The target was the SRCR domain of galectin-3-binding protein from Bos taurus.

Target sequence: MRLADGGSANQGRVEIYYNGQWGTVCENMWDLTDASVVCRALGFQNATEALGGAAFGPGYGPIMLDEVRCTGTEPSLANCSSLGWMRSNCRHDKDASVICT

Starting nanobody (VHH), numbered sequentially along the chain: QVQLQESGGGLVQAGGSLRLSCAASGNIYRIYTMGWYRQAPGKERELVAGIISGGKPLYADSVKGRFTISRDNAKNTVYLQMNSLKPEDTAVYYCAVKAETDDDYGPAEKYWGQGTQVTVSS

Computed backbone of the complex, before any changes:
Amino acid sequence: MRLADGGSANQGRVEIYYNGQWGTVCENMWDLTDASVVCRALGFQNATEALGGAAFGPGYGPIMLDEVRCTGTEPSLANCSSLGWMRSNCRHDKDASVICT
Amino acid sequence: QVQLQESGGGLVQAGGSLRLSCAASGNIYRIYTMGWYRQAPGKERELVAGIISGGKPLYADSVKGRFTISRDNAKNTVYLQMNSLKPEDTAVYYCAVKAETDDDYGPAEKYWGQGTQVTVSS
């Protein structure tokens, strides 16, 4: 899991590695709880923003996760409830992003 | 395909102000982000301020409260108002945009200006 196109290490589009590929996360149900799981998994203390609409620009590859519903204690985004891997009809203009602190 | 024209740099005394402008032109379908980076001698290029999609401004901690970024969407122009300038703000300032063009069917690309020198004397 990594942050892309943020201009600094603490922010950017969320990208996740699955099945030999990097891909993105769709904005549906994307919230601060989900963002906090991402930020903590990357070694930051917390998230300050959960952003949709390709806020840092669109990504490339598959839409890996959609309707992510973290409880906030998961060790990574992969452990959160979702529609399952690569089960999204989103386009990259809806890629999800975070700002970490 | 996308051209960035920076202006407003120069020499200024510590405590002074400058306003940078950057106009984007070319075959632009959509701009996602616009921003300013800077690079001082011997240092890595760093983000100073940016406006992400939806208009939210972001600032480096070192410039918060002193610099203000703004955007004129009708002119595809981004501005950086730099107040209370310090010698450590001395750098080449680069405009950057992440944009899609009419003939660019892939992901948005990042485009850079040629840079403008800002020098703050003590």

All structures and outcomes described here were computed, so each comparison reflects a prediction and not a measured affinity.

## Design 1: K98A

The first swap, K98A, removed a CDR3 lysine that formed a salt bridge with target D5 and lay against target G57. It was predicted to destabilize the complex severely, and the starting nanobody remained the baseline. The variant could not be placed reliably on the target. Alanine has neither the reach nor the charge to pair with an aspartate, which probably accounted for the loss.

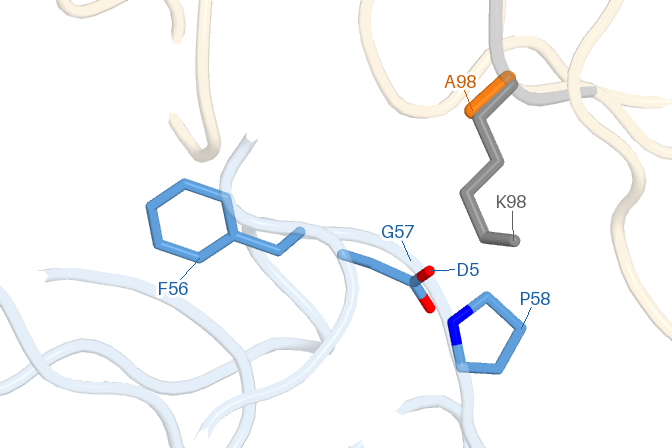
K98A superimposed on the baseline pose near target D5, F56, G57 and P58, with the old side chain gray, the new one orange and target residues blue. The close-ups each come from a single predicted structure, whose polar contacts are dashed; the description keeps to bonds found in a majority of the models.

## Design 2: E100Q/E109Y

E100Q/E109Y replaced two CDR3 glutamates, of which E100 grazed target P58 and E109 made no lasting contact. The modelled interface improved, and this design became the baseline. Q100 had no consistent partner, while Y109 only brushed target Y60. Such slight contacts did not explain the gain. Removing two negative charges may have suited a site containing target D5 and D93, but neither swap could be credited alone.

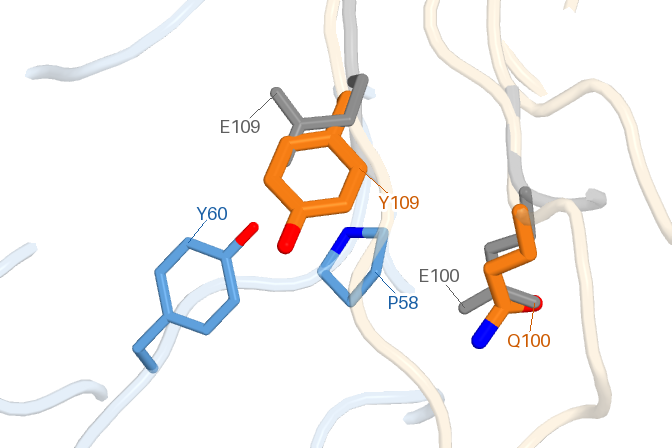
E100Q and E109Y with target P58 and Y60.

## Design 3: K98R/G106S

In the baseline, CDR3 residue K98 paired with target D5, touched target G57 and lay close to the like charge of target R13. K98R/G106S changed it together with binder G106, which had no stable contact. Predicted affinity was higher, and both swaps were carried forward. R98 kept the salt bridge and rested against target D5, without the G57 contact or the close approach to R13, while S106 remained unengaged. The broad guanidinium group may have met the aspartate more favorably, although serine could also have helped by restricting the loop.

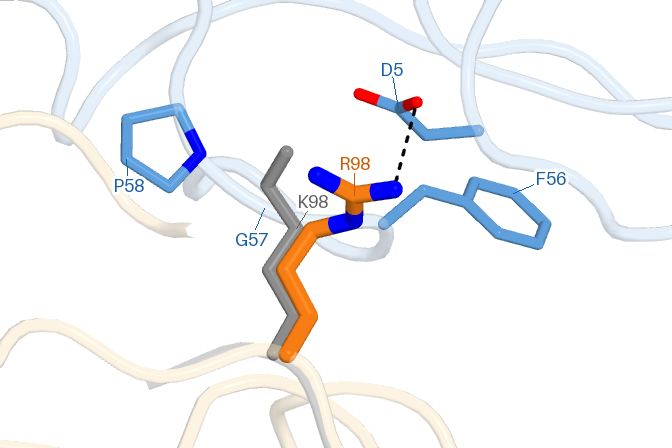
K98R with target D5, F56, G57 and P58.

## Design 4: Y32M/I52T

Y32M/I52T altered a CDR1 tyrosine that covered target A54, G57 and P58 and a CDR2 isoleucine that sat against target A55 and F56. The result was a large predicted loss, and neither swap was kept. No dependable bound arrangement emerged. Losing a flat ring and shortening a hydrophobic side chain could each have loosened the fit around this target loop.

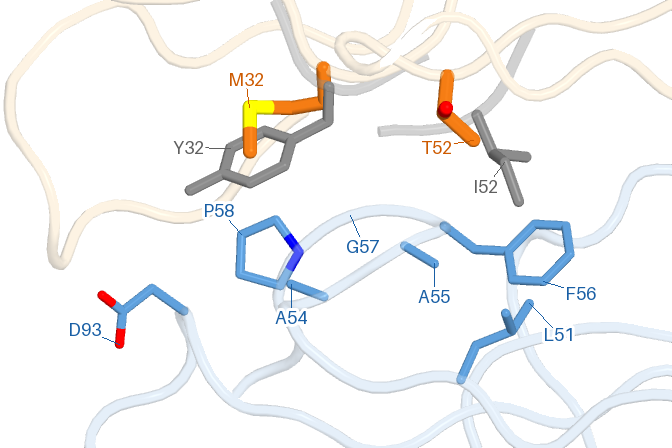
Y32M and I52T overlaid on the baseline pose beside target A54, A55, F56, G57 and P58.

## Design 5: Q100L/Y109W

Q100L/Y109W made two CDR3 positions more hydrophobic. Q100 had lacked a regular partner, and Y109 had only skimmed target Y60. This design was predicted to bind much more weakly and was set aside. Neither new residue engaged the target consistently, so the contacts left the size of the loss unexplained. An indirect effect on the shape of CDR3 was possible.

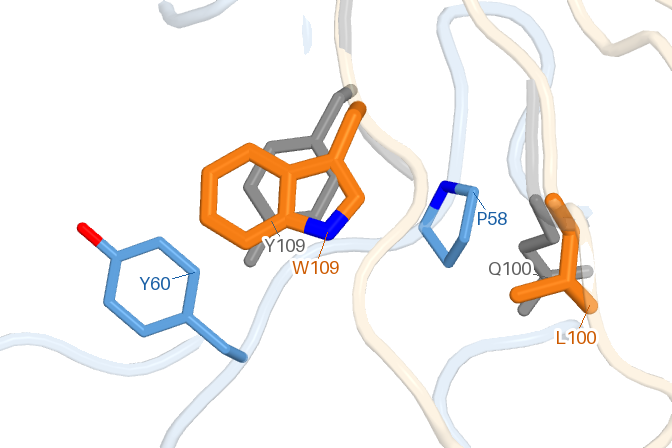
Q100L and Y109W near target P58 and Y60.

## Design 6: Y32T/P107F

Y32T/P107F exchanged the CDR1 ring lying over target A54, G57 and P58, along with a CDR3 proline that met target Y60. The modelled interface deteriorated sharply, leaving the baseline unchanged. The nanobody's position became uncertain. Threonine probably could not cover the surface that tyrosine had, and replacing proline may have changed the CDR3 backbone, but the two effects were not separated.

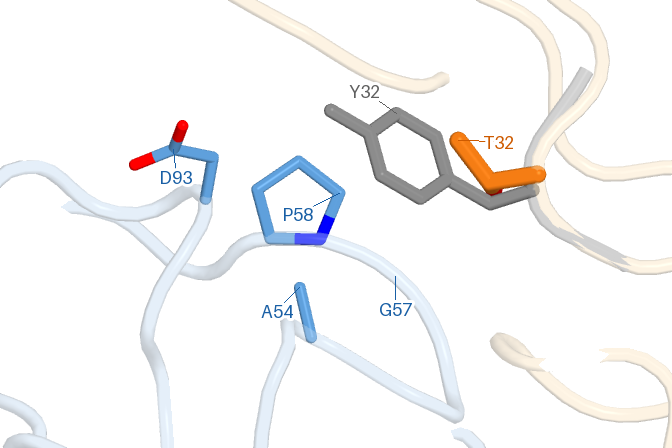
Y32T placed on the baseline pose with target A54, G57, P58 and D93.

## Design 7: Y109L

The single swap Y109L put an aliphatic side chain where the CDR3 tyrosine had lightly touched target Y60. Predicted affinity was essentially unchanged, and the baseline kept Y109. Leucine made a similarly marginal contact, and a backbone hydrogen bond appeared between binder D104 and target R91 without evident net benefit. An aromatic ring therefore seemed dispensable at this peripheral position.

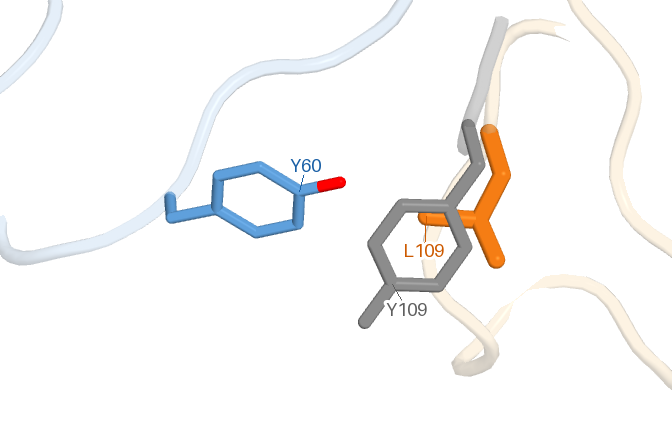
Y109L beside target Y60.

## Design 8: Y32W

Y32W enlarged the CDR1 aromatic residue that rested on target A54, G57 and P58. The swap was predicted to stabilize the complex and entered the baseline. Tryptophan preserved those contacts and also reached target D93. Alanine, glycine and proline offer a compact surface with accessible backbone, against which a flat ring can lie, and the larger indole probably covered it more fully.

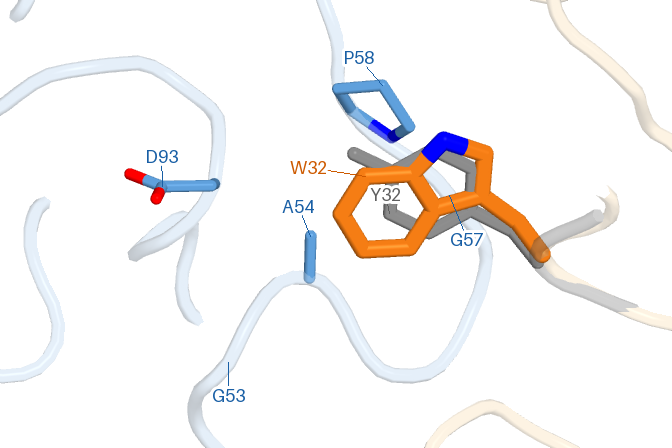
Y32W with target G53, A54, G57, P58 and D93.

## Design 9: W32Q/D104R

W32Q/D104R replaced the indole spanning target A54, G57, P58 and D93, and reversed the charge of a CDR3 aspartate in glancing contact with target R91. Predicted affinity was far lower, and the design was discarded. No well-defined complex was obtained. Glutamine lacks a broad aromatic face, and the new arginine may have been repelled by target R91, so either swap could have contributed.

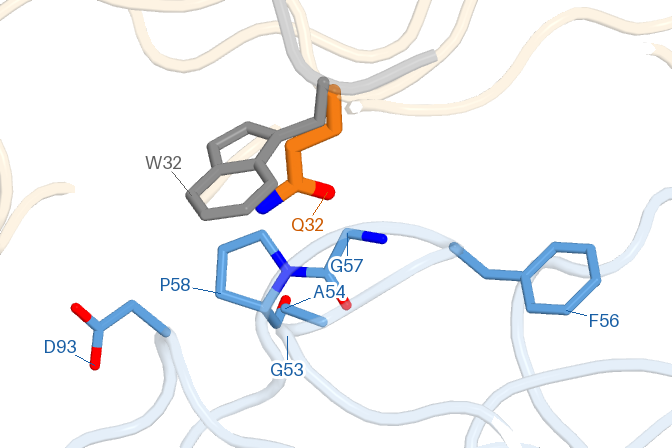
W32Q overlaid on the baseline pose near target A54, G57, P58 and D93.

## Design 10: L58A

Binder L58 in CDR2 nestled against target F56 and I99, and L58A cut its side chain back to a methyl group. A large predicted loss followed, so leucine was retained. The binding mode could not be assigned with confidence. Because the swap was made alone, it suggested that filling the space beside these hydrophobic target residues mattered considerably.

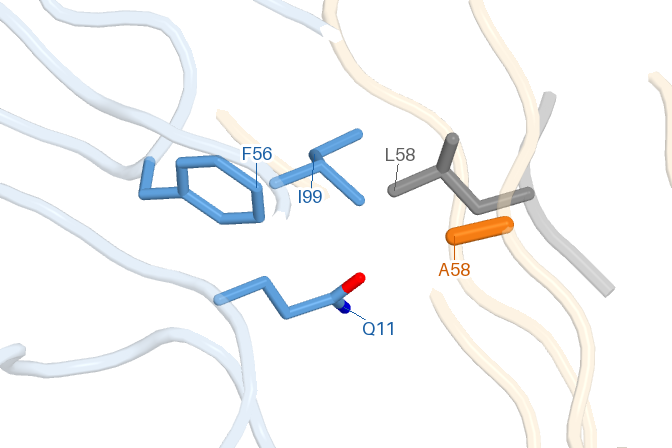
L58A with target Q11, F56 and I99.

## Design 11: A108W

A108W introduced a bulky ring in place of the CDR3 alanine that sat against target P58. It was predicted to destabilize the complex strongly and was not adopted. W108 contacted target P58 and Y60, with a hydrogen bond to the P58 backbone and a backbone hydrogen bond to Y60. Elsewhere, however, packing was lost between binder framework residue Y37 and target G7, and between binder K56 and target E49. The added bulk may have tilted the nanobody, gaining local contacts at the expense of the overall fit.

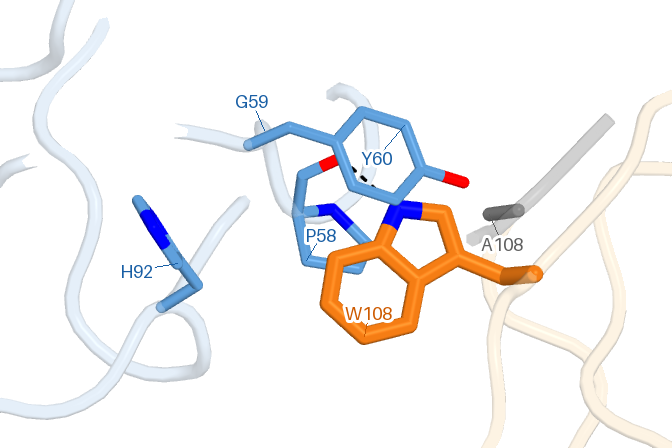
A108W with target P58, G59, Y60 and H92.

## Design 12: R98E/Y105F

Within CDR3, R98E/Y105F reversed the charge paired with target D5 and removed the hydroxyl from a tyrosine lying against target R91. The variant was predicted to bind far more weakly, and the baseline stood. It had no reliable orientation on the target. Repulsion between the new glutamate and target D5 was a likely cause, consistent with K98A, although a contribution from Y105F could not be excluded.

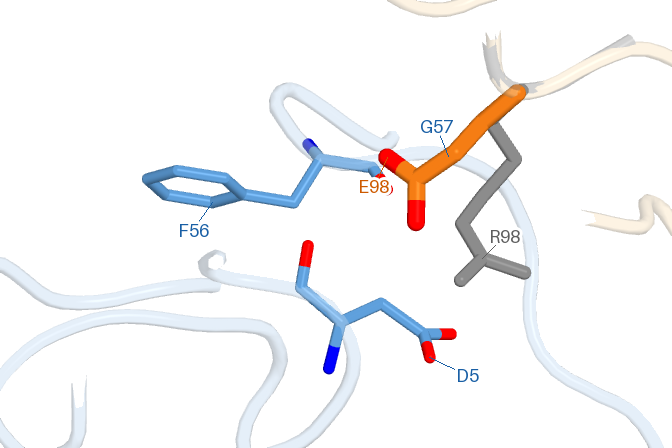
R98E superimposed on the baseline pose beside target D5, F56 and G57.

## Design 13: S53A/L58P

Both swaps in S53A/L58P fell in CDR2, where S53 touched target A55 and shared a backbone-to-backbone hydrogen bond with it, and L58 met target F56 and I99. The modelled interface deteriorated greatly, and the pair was dropped. A53 preserved serine's interactions, as expected for a bond that needs no side chain. The new proline only grazed target Q11, and binder K56 lost its packing and salt bridge with target E49. Proline was thus the likelier cause, perhaps distorting the backbone as well as removing hydrophobic contact.

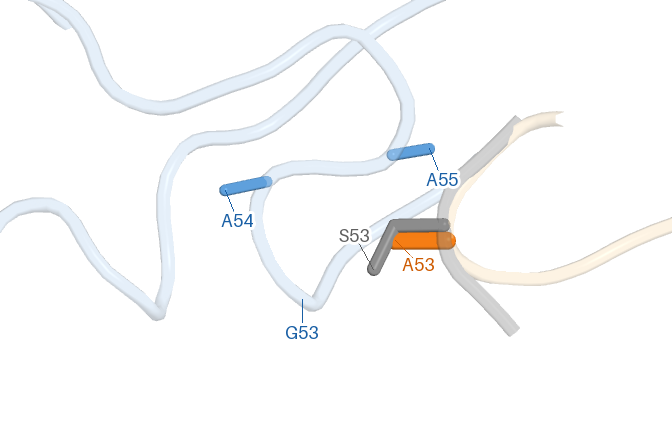
S53A with target G53, A54 and A55.

## Design 14: S53M/A108E

S53M/A108E lengthened two small residues, the CDR2 serine bonded through its backbone to target A55 and the CDR3 alanine adjoining target P58. Predicted affinity fell steeply, and neither swap was carried forward. With no trustworthy placement, new contacts could not be assessed. Crowding at either site was plausible, and glutamate would also have brought a charge against the target's nonpolar proline ring.

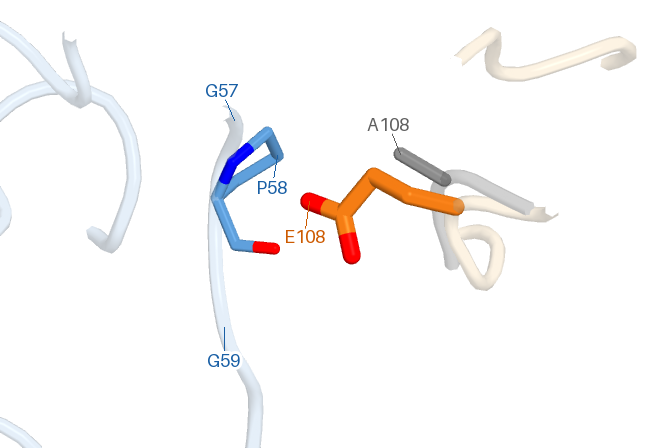
A108E placed on the baseline pose near target G57, P58 and G59.

## Design 15: L58R

L58R substituted a long, charged side chain for the CDR2 leucine beside target F56 and I99. The predicted loss was large, and leucine stayed in the baseline. R58 still touched target I99 and formed a salt bridge with target E49, but the F56 contact disappeared, and binder K56 no longer packed against E49. The new ion pair apparently could not compensate for the lost packing.

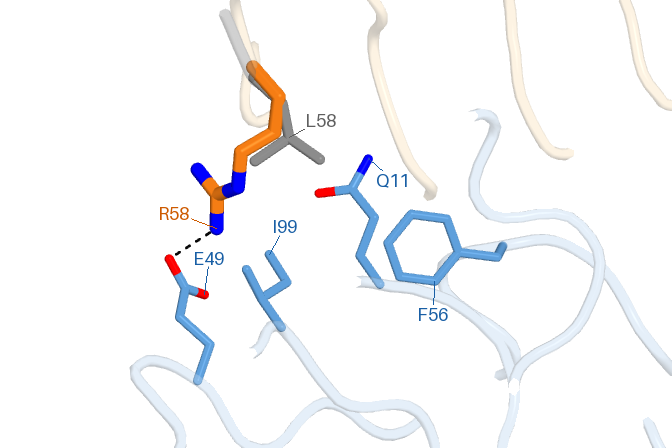
L58R with target Q11, E49, F56 and I99.

## Design 16: T33S/D104N

T33S/D104N removed a methyl group from the CDR1 threonine touching target F56 and neutralized the CDR3 aspartate that brushed target R91. The design was predicted to bind much more weakly and was not kept. Neither S33 nor N104 held a persistent contact. Chemically conservative swaps may thus have cost both close packing and a weak electrostatic attraction, in unknown proportions.

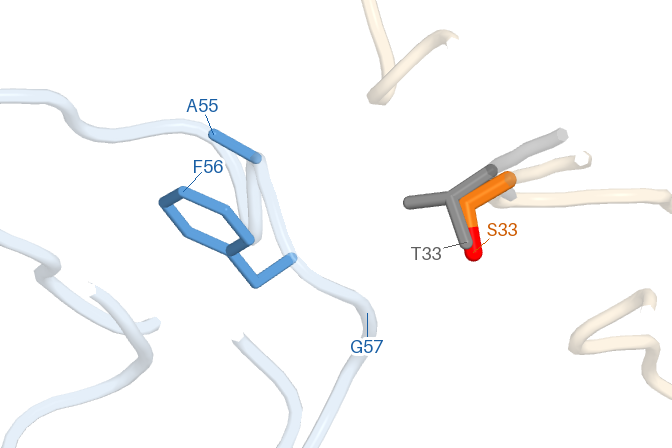
T33S with target A55, F56 and G57.

## Design 17: W32I

W32I placed a branched aliphatic residue where the CDR1 tryptophan had covered target A54, G57, P58 and D93. This swap was predicted to destabilize the complex severely, so tryptophan remained. No convincing bound structure resulted. Hydrophobicity alone appeared insufficient here, supporting the inference that the site favored a broad, flat ring.

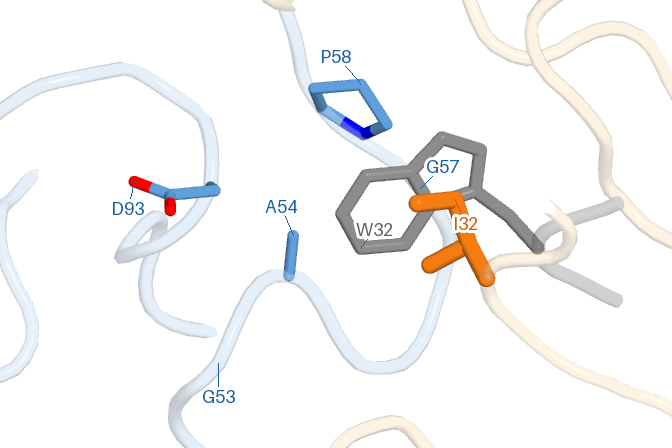
W32I overlaid on the baseline pose with target G53, A54, G57, P58 and D93.

## Design 18: I52Q/K56R

In CDR2, I52Q/K56R changed the isoleucine against target A55 and F56 and the lysine that formed a salt bridge with target E49. Predicted affinity was much lower, and the baseline was retained. The geometry of the complex was left unresolved. Since arginine preserved the charge, the polar glutamine at a hydrophobic contact seemed the more probable cause, but neither swap was tested alone.

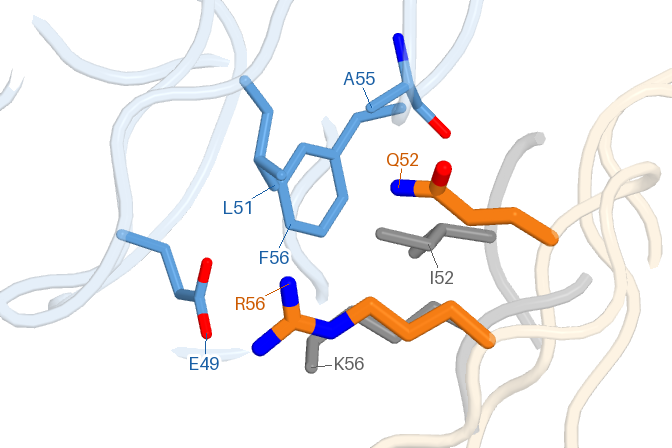
I52Q and K56R superimposed on the baseline pose near target E49, L51, A55 and F56.

## Design 19: A108L

A108L put a larger hydrophobic side chain at the CDR3 position facing target P58. The modelled interface deteriorated substantially, and alanine was kept. L108 lay against target G57 and P58 and made a backbone hydrogen bond to target Y60, while binder Y37 and Y105 lost their packing with target G7 and R91, respectively. As with tryptophan, extra volume here seemed to displace other parts of the nanobody.

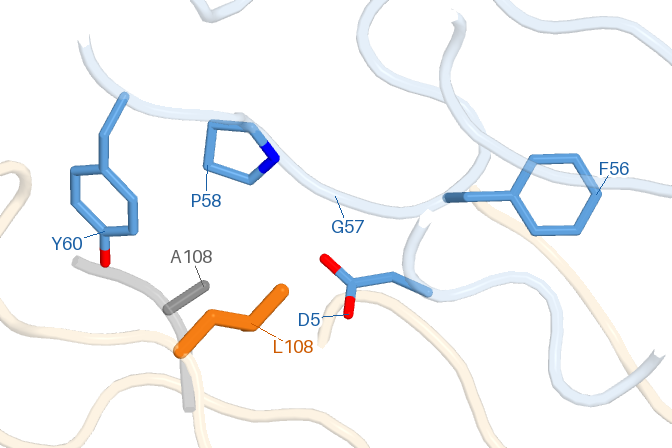
A108L with target D5, F56, G57, P58 and Y60.

## The resulting nanobody and the target's preferences

The best design overall was design 8, which carried Y32W/K98R/E100Q/G106S/E109Y. It was predicted to bind far more tightly than the starting nanobody, and its interface was modelled with confidence.

Final sequence: QVQLQESGGGLVQAGGSLRLSCAASGNIYRIWTMGWYRQAPGKERELVAGIISGGKPLYADSVKGRFTISRDNAKNTVYLQMNSLKPEDTAVYYCAVRAQTDDDYSPAYKYWGQGTQVTVSS

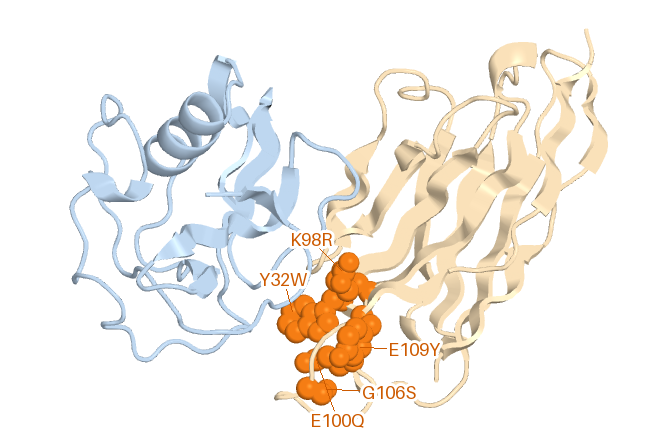
The final complex, with the target pale blue, the binder pale orange and side chains that differ from the start shown as orange spheres.

The predictions favored a binder fitted closely around the target loop from A54 to P58. Binder position 32 called for an aromatic ring, with tryptophan preferred to tyrosine. Target F56 was best surrounded by binder T33, I52 and L58, and the evidence was clearest for leucine, which also reached target I99. Binder position 98 favored a positive charge opposite target D5, with arginine preferred when introduced alongside G106S. At binder position 108, a small alanine suited target P58.

Supporting contacts joined the backbones of binder S53 and target A55, binder K56 to target E49, binder Y105 to target R91, and framework residues Y37 and L47 to target G7, although their individual contributions were not isolated. At binder positions 100 and 109, glutamine combined with tyrosine or leucine was favored over the two glutamates.

On the binder, the predictions argued against nonaromatic residues at 32, loss of the positive charge at 98, alanine, proline or arginine at 58, bulk at 108, and the Q100L/Y109W combination. New hydrogen bonds or salt bridges brought no predicted gain when established packing was lost elsewhere.